# Reading substitutions in a minibinder against diguanylate cyclase

The target is a bacterial diguanylate cyclase.

Target sequence: MKVAFTSRGNSLDSEFDQVFGRAMYFIVYDTETNESETLENMAGVESAHGAGISAAKKIVDAKVEALVTGNCGPNAFNVLSGNGIKIYISNSKTVREALEEFKEGKLQTSNSPTKGGHWR

Starting binder sequence: HEEEEEEDEYAFVRRQLIEVIEAFIKRQKERGNATPEKIRAFTRRMMRLYREQHEERRRREAAQQ

Every structure and outcome here comes from computer prediction, and none has been measured.

## 1. What do L17F and F24M do on the binder's first helix?

Prediction: Binding is weaker. In the starting design, binder Leu17 rests against target Ile53, and binder Phe24 against target Asn83. The variant has no reliable bound structure. Both positions stay hydrophobic, which suggests that side-chain shape matters at one or both.

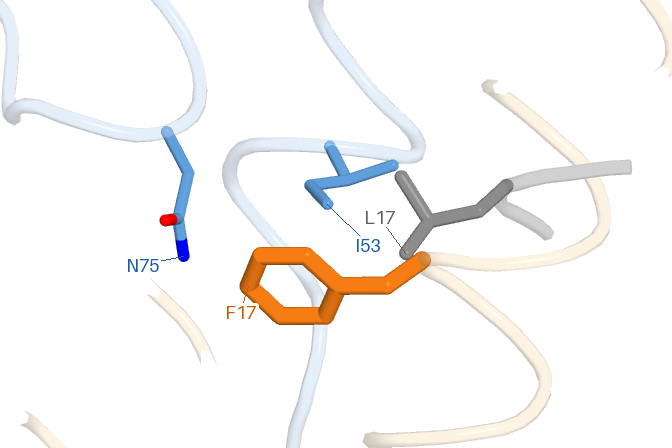
L17F near target Ile53 and Asn75, with the old side chain gray, the new one orange and target residues blue. Throughout, dashed lines are the polar contacts of just the one model drawn; the text goes by what most predictions agree on, which may be fewer bonds.

## 2. How does E30W fare on the first helix?

Prediction: Binding is stronger. Binder Glu30 forms a salt bridge with target Lys63, whereas Trp30 packs against that lysine. A broad ring can cover the hydrocarbon part of a lysine side chain, and this may be worth more than a charge pair exposed to water. E30W enters the working design.

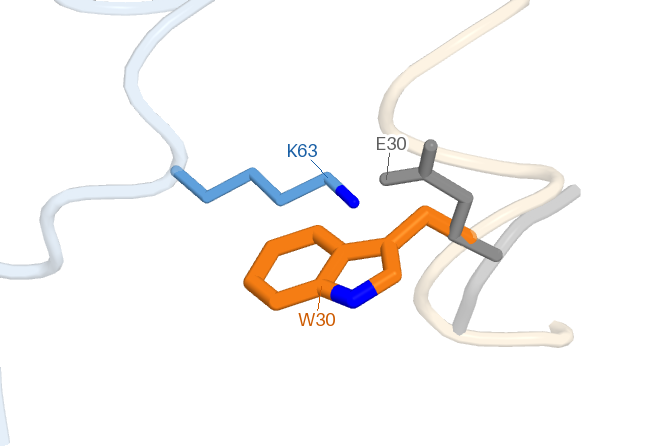
E30W beside target Lys63.

## 3. What follows from F12L, R31K and M46N?

Prediction: The trio is expected to hurt. On the first helix, binder Phe12 grazes target Ser47 and His49, and binder Arg31 grazes target Glu65; neither replacement keeps a steady contact. On the second, Met46 packs against target Asn78 and Val79, which the shorter, polar Asn46 hardly reaches. Binder Arg45 also loses its hydrogen bond to target Ser81. Lost packing at 46 is a plausible cause, though untested alone.

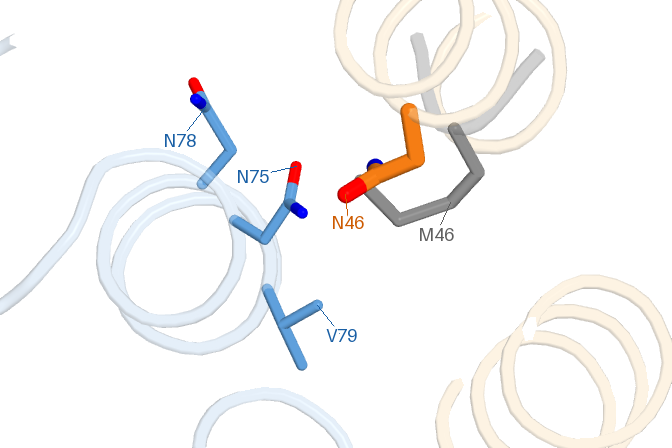
M46N with target Asn75, Asn78 and Val79.

## 4. What about F24Y with R45L, one on each helix?

Prediction: Binding is much weaker, and the variant cannot be docked with confidence. In the working design, Phe24 lies against target Gly82 and Asn83, while Arg45 hydrogen-bonds to target Asn78 and Ser81. Leucine cannot make those bonds, and tyrosine's hydroxyl may crowd its neighbors.

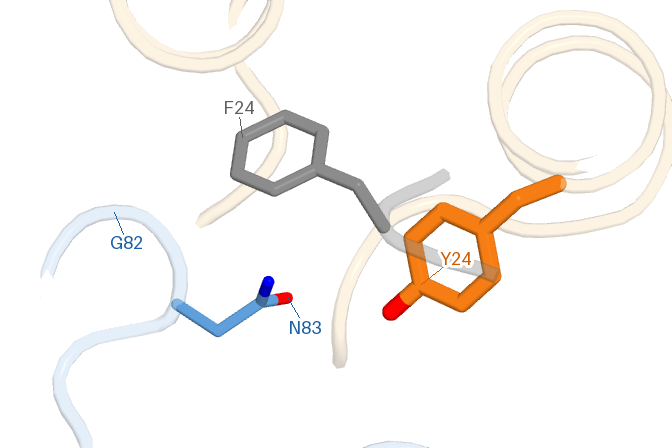
F24Y, overlaid on the earlier pose, near target Gly82 and Asn83.

## 5. How do E19Q, A23G and L49R affect binding?

Prediction: They are expected to hurt badly. Binder Glu19 and Ala23, on the first helix, both contact target Lys57; Leu49, on the second, contacts target Asn75. No dependable pose emerges. Possible costs include removing a negative charge beside the lysine, loosening the helix with glycine and putting a charge into a packing position.

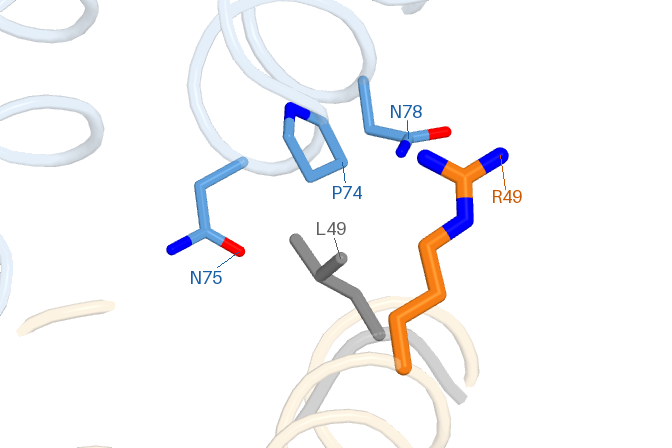
L49R, overlaid on the earlier pose, near target Pro74, Asn75 and Asn78.

## 6. What happens with E19D, A23G and R27M?

Prediction: Binding is far weaker, with the binder's placement uncertain. Besides shortening two side chains facing target Lys57, this design removes Arg27 from the first helix. That arginine packs against target Val60, Asn83 and Ile85 and hydrogen-bonds to the backbone of Val64 and Asn83. Methionine might mimic the packing, but cannot donate those bonds.

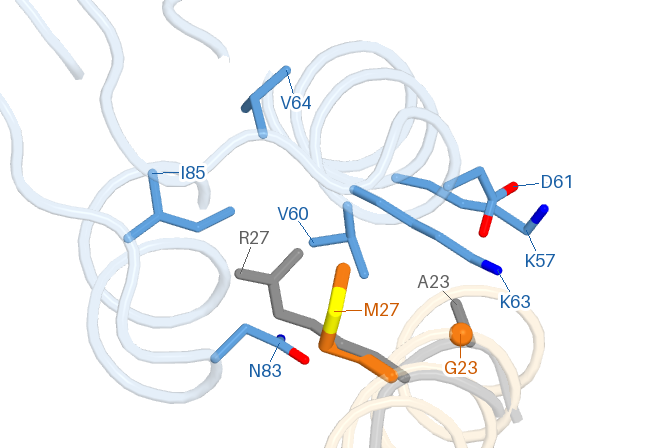
R27M and A23G with target residues including Lys57, Val60, Val64, Asn83 and Ile85.

## 7. Where do F24N, W30Y and Q53V lead?

Prediction: To much weaker binding and no trustworthy complex. The design shrinks binder Phe24, next to target Gly82 and Asn83, and binder Trp30, next to target Lys63. On the second helix, valine cannot reproduce the hydrogen bond from Gln53 to target Asn75. Any of the three could contribute.

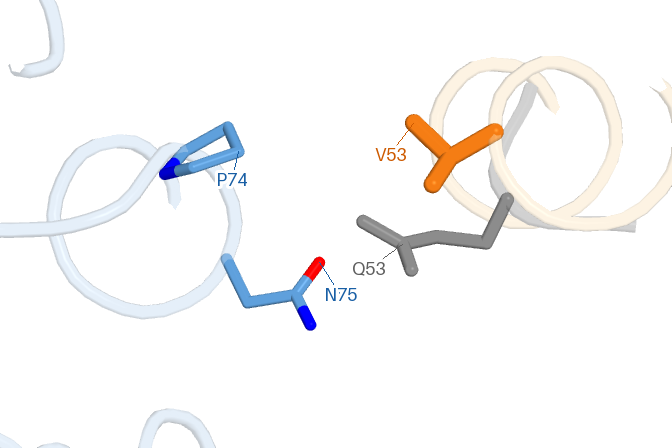
Q53V, overlaid on the earlier pose, near target Pro74 and Asn75.

## 8. What is the effect of R27E and R31K?

Prediction: The pair is expected to hurt severely, and the pose is unresolved. Binder Arg31 only brushes target Glu65, and lysine preserves its charge. The reversal at 27 is the likelier cause, since glutamate cannot donate hydrogen bonds to the backbone carbonyls of target Val64 and Asn83.

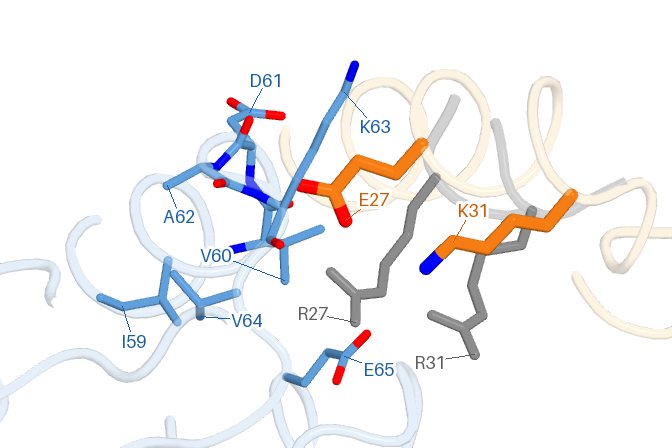
R27E and R31K, overlaid on the earlier pose, near target Val60, Lys63, Val64 and Glu65.

## 9. How does the binder respond to E9R and R27I?

Prediction: Binding is far weaker, and no convincing arrangement is found. Binder Glu9, early in the first helix, contacts target His49, and arginine reverses its charge. Isoleucine at 27 could suit target Val60 and Ile85 chemically, but lacks arginine's reach and hydrogen-bonding tip.

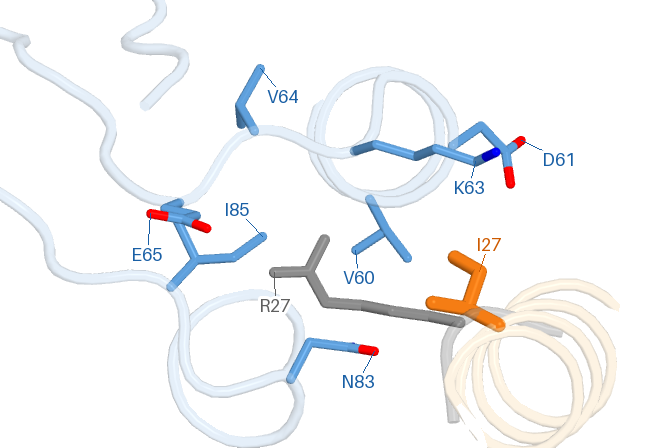
R27I, overlaid on the earlier pose, near target Val60, Val64, Asn83 and Ile85.

## 10. What do Q16L, E19K and R31A bring?

Prediction: Much weaker binding, without a credible pose. On the first helix, Gln16 lightly touches target Gly50, Ile53 and Ser54, and Arg31 is similarly marginal at target Glu65. E19K puts a positive charge where the binder meets target Lys57, so repulsion is one possible explanation.

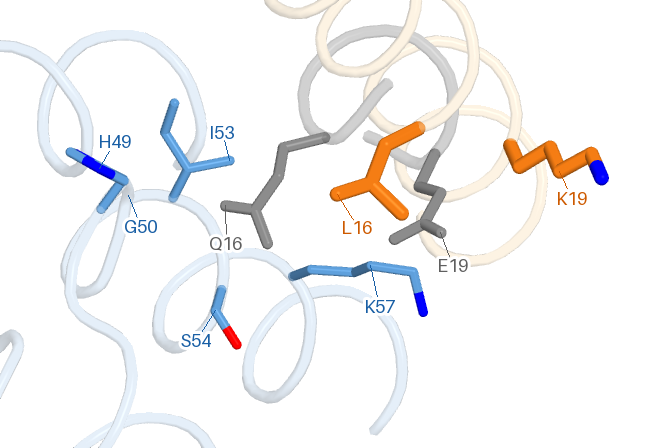
Q16L and E19K, overlaid on the earlier pose, near target Gly50, Ile53, Ser54 and Lys57.

## 11. And Q16K with E19L?

Prediction: This pairing is expected to hurt greatly, leaving the binding mode undetermined. Leucine at 19 would not repel target Lys57, but it gives up glutamate's complementary charge. Lysine at 16 adds a positive charge near target Ile53 and Ser54. Their effects cannot be separated.

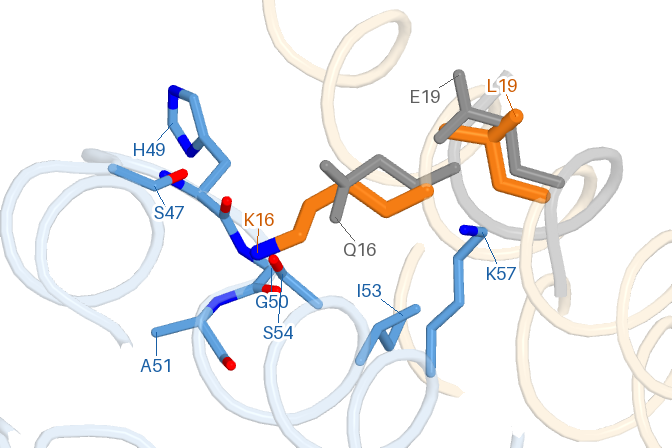
Q16K and E19L, overlaid on the earlier pose, near target Gly50, Ile53, Ser54 and Lys57.

## 12. What does R45Q do alone?

Prediction: Binding is about the same. Binder Gln45 keeps a hydrogen bond to target Asn78, but loses arginine's packing there and its bond to target Ser81. A single polar link seems sufficient in this setting. The working design retains Arg45.

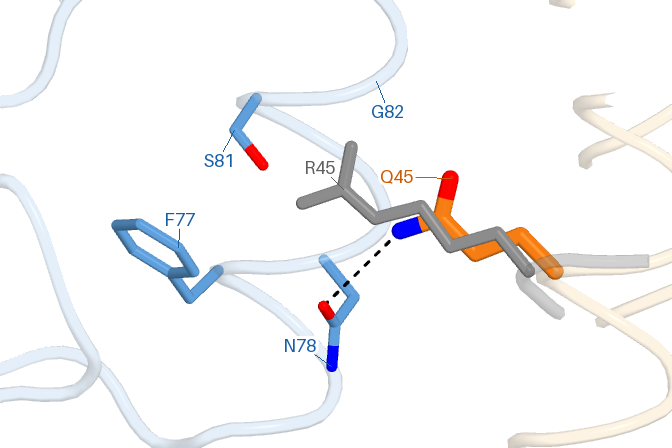
R45Q with target Phe77, Asn78, Ser81 and Gly82.

## 13. Does R60K matter, late in the second helix?

Prediction: Binding is essentially unchanged. Neither arginine nor lysine at binder position 60 holds a steady contact with the target, and the charge is conserved. The substitution is not carried forward.

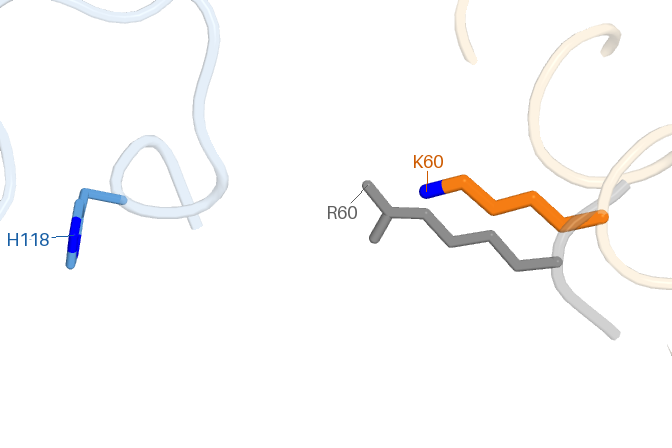
R60K with target His118.

## 14. What comes of Q16R, E19R and A23V?

Prediction: Binding is much weaker, with no well-defined complex. Binder Gln16 sits near target Ile53 and Ser54, and Glu19 and Ala23 meet target Lys57. Two new arginines may repel that lysine, while branched valine is bulkier than alanine and less suited to a helix.

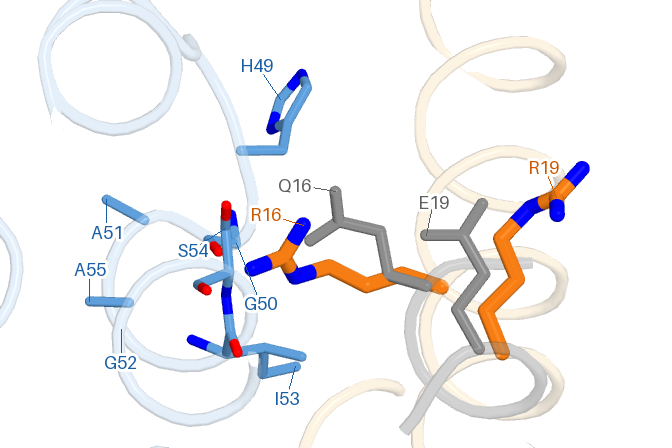
Q16R and E19R, overlaid on the earlier pose, near target His49, Gly50, Ile53 and Ser54.

## 15. How do H1S and L49M play out?

Prediction: They are expected to help. Position 1, in the binder's terminal loop, has no steady target contact before or after. Leu49 packs against target Asn75, while the longer, flexible Met49 also reaches target Ile53 and Asn78, making it the likelier contributor. Elsewhere, binder Arg57 gains a hydrogen bond to target His49, and binder Leu17 loses its packing on Ile53. Both substitutions join the working design.

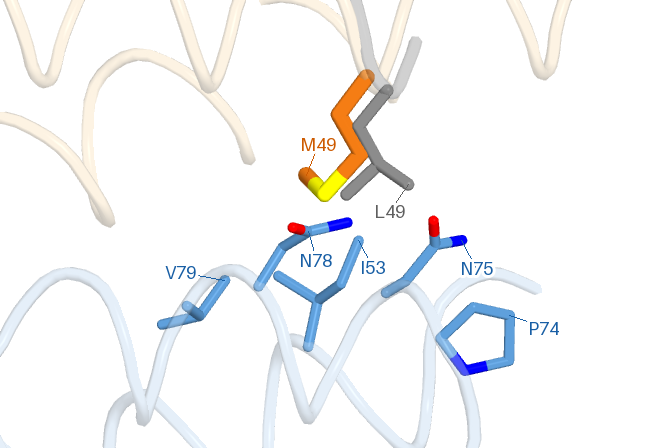
L49M among target Ile53, Pro74, Asn75, Asn78 and Val79.

## 16. What changes with Y10D, E52N and Q53M?

Prediction: Binding is stronger. Binder positions 10 and 52 stay out of steady contact. At 53, methionine trades glutamine's hydrogen bond to target Asn75 for packing against Asn75 and target Ile53, perhaps extending the nonpolar patch beside binder Met49.

Binder Leu17 regains Ile53, and Arg45 adds a bond to the backbone of target Asn78. Meanwhile, binder Ala23, Met46 and Arg57 lose their respective packing or bonding with target Lys57, Asn78 and His49. All three substitutions are kept.

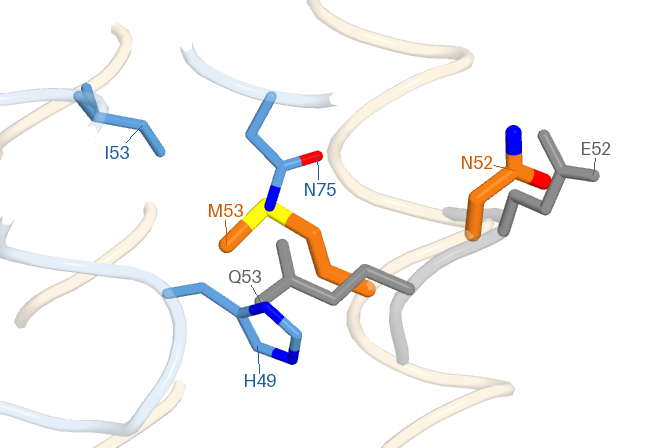
Q53M and E52N with target His49, Ile53 and Asn75.

## 17. How do K29E, W30E and R45Q work together?

Prediction: The combination is expected to hurt. Binder position 29 has no steady contact either way. Glu30 scarcely meets target Lys63, where tryptophan packed, and Gln45 loses arginine's bonds to target Asn78 and Ser81. Binder Val20 gains packing on target Lys57, but Gln16 lets go of target Gly50 and Met49 of Asn78. Designs 2 and 12 point toward the lost tryptophan, although Arg45 may matter more by now.

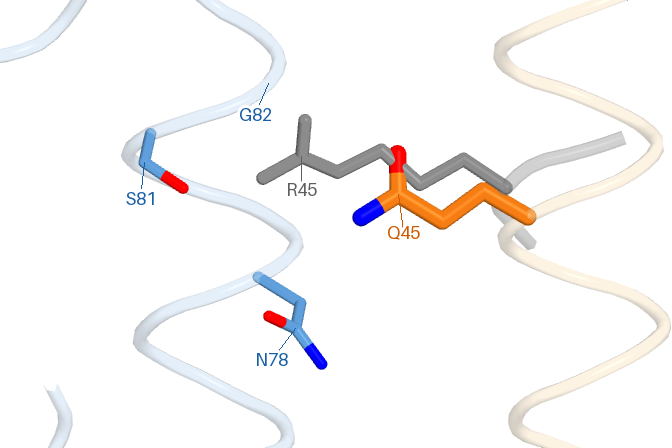
R45Q near target Asn78, Ser81 and Gly82.

## 18. What results from A23S, Y50R and E61A?

Prediction: Stronger binding. Binder Ala23 only skims target Lys57, Val60 and Asp61, whereas Ser23 hydrogen-bonds to Asp61, adding a polar partner with little bulk. Binder positions 50 and 61, on the second helix, have no steady contacts before or after. Binder Phe12 now packs on target His49, while Met49 loses target Val79. The serine is a plausible source of the gain, but is not isolated. The working design takes all three.

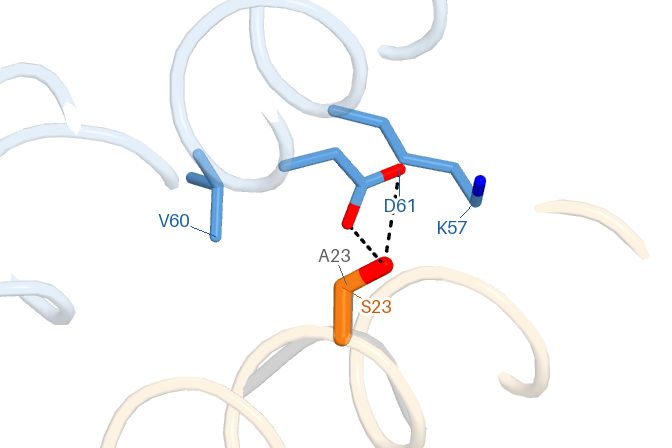
A23S beside target Lys57, Val60 and Asp61.

## 19. What does M49Q do on the second helix?

Prediction: Binding is far weaker. Binder Met49 packs against target Ile53, Asn75 and Asn78. Gln49 keeps Asn75 and hydrogen-bonds to Asn78, but loses Ile53. Binder Gln16 also loses Ile53, and Arg45 its bond to the Asn78 backbone. Since the two side chains are similar in length, nonpolar character appears to be what counts. Met49 stays.

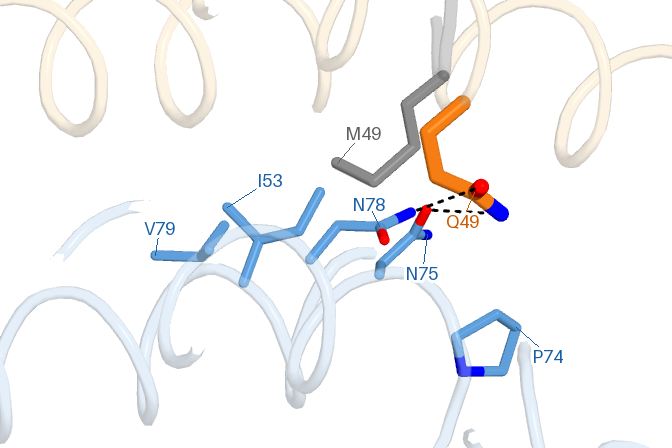
M49Q among target Ile53, Pro74, Asn75, Asn78 and Val79.

## What does this target want from a binder?

The best design is number 18, carrying H1S, Y10D, A23S, E30W, L49M, Y50R, E52N, Q53M and E61A. Its predicted binding is far stronger than at the start, with a confidently modelled interface.

Final binder sequence: SEEEEEEDEDAFVRRQLIEVIESFIKRQKWRGNATPEKIRAFTRRMMRMRRNMHEERRRRAAAQQ

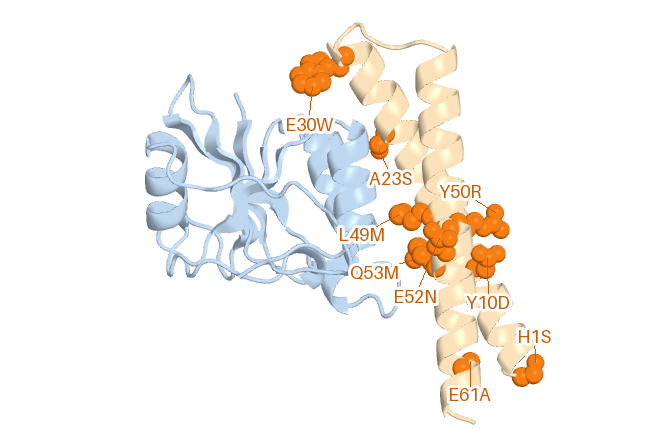
The final complex, with the target pale blue, the binder pale orange and side chains that differ from the start as orange spheres.

The predictions favor nonpolar coverage of target Ile53, Asn75 and Val79. Binder Leu17, Met49 and Met53 gather around Ile53, with those methionines also covering Asn75, while Val20 and Met46 meet Val79. Further out, they favor aromatic packing: Trp30 on target Lys63, Phe12 on His49 and Phe42 on Gly82. The preferences at 30 and 49 have the firmest support, from single substitutions.

Around this packing, the favored design places specific polar partners. Binder Arg27 bonds to the backbone of target Val64 and Asn83, Ser23 to Asp61, Glu9 to His49 and Gln16 to the Gly50 backbone. Glu19 lies against target Lys57. Arg45 engages target Asn78 and Ser81, although glutamine is tolerated there in an earlier design.

The predictions argue against polar or charged side chains at binder position 49. They also discourage replacing Arg27, Glu19 or Phe24, though those residues are only ever changed alongside others, so their individual importance remains an inference.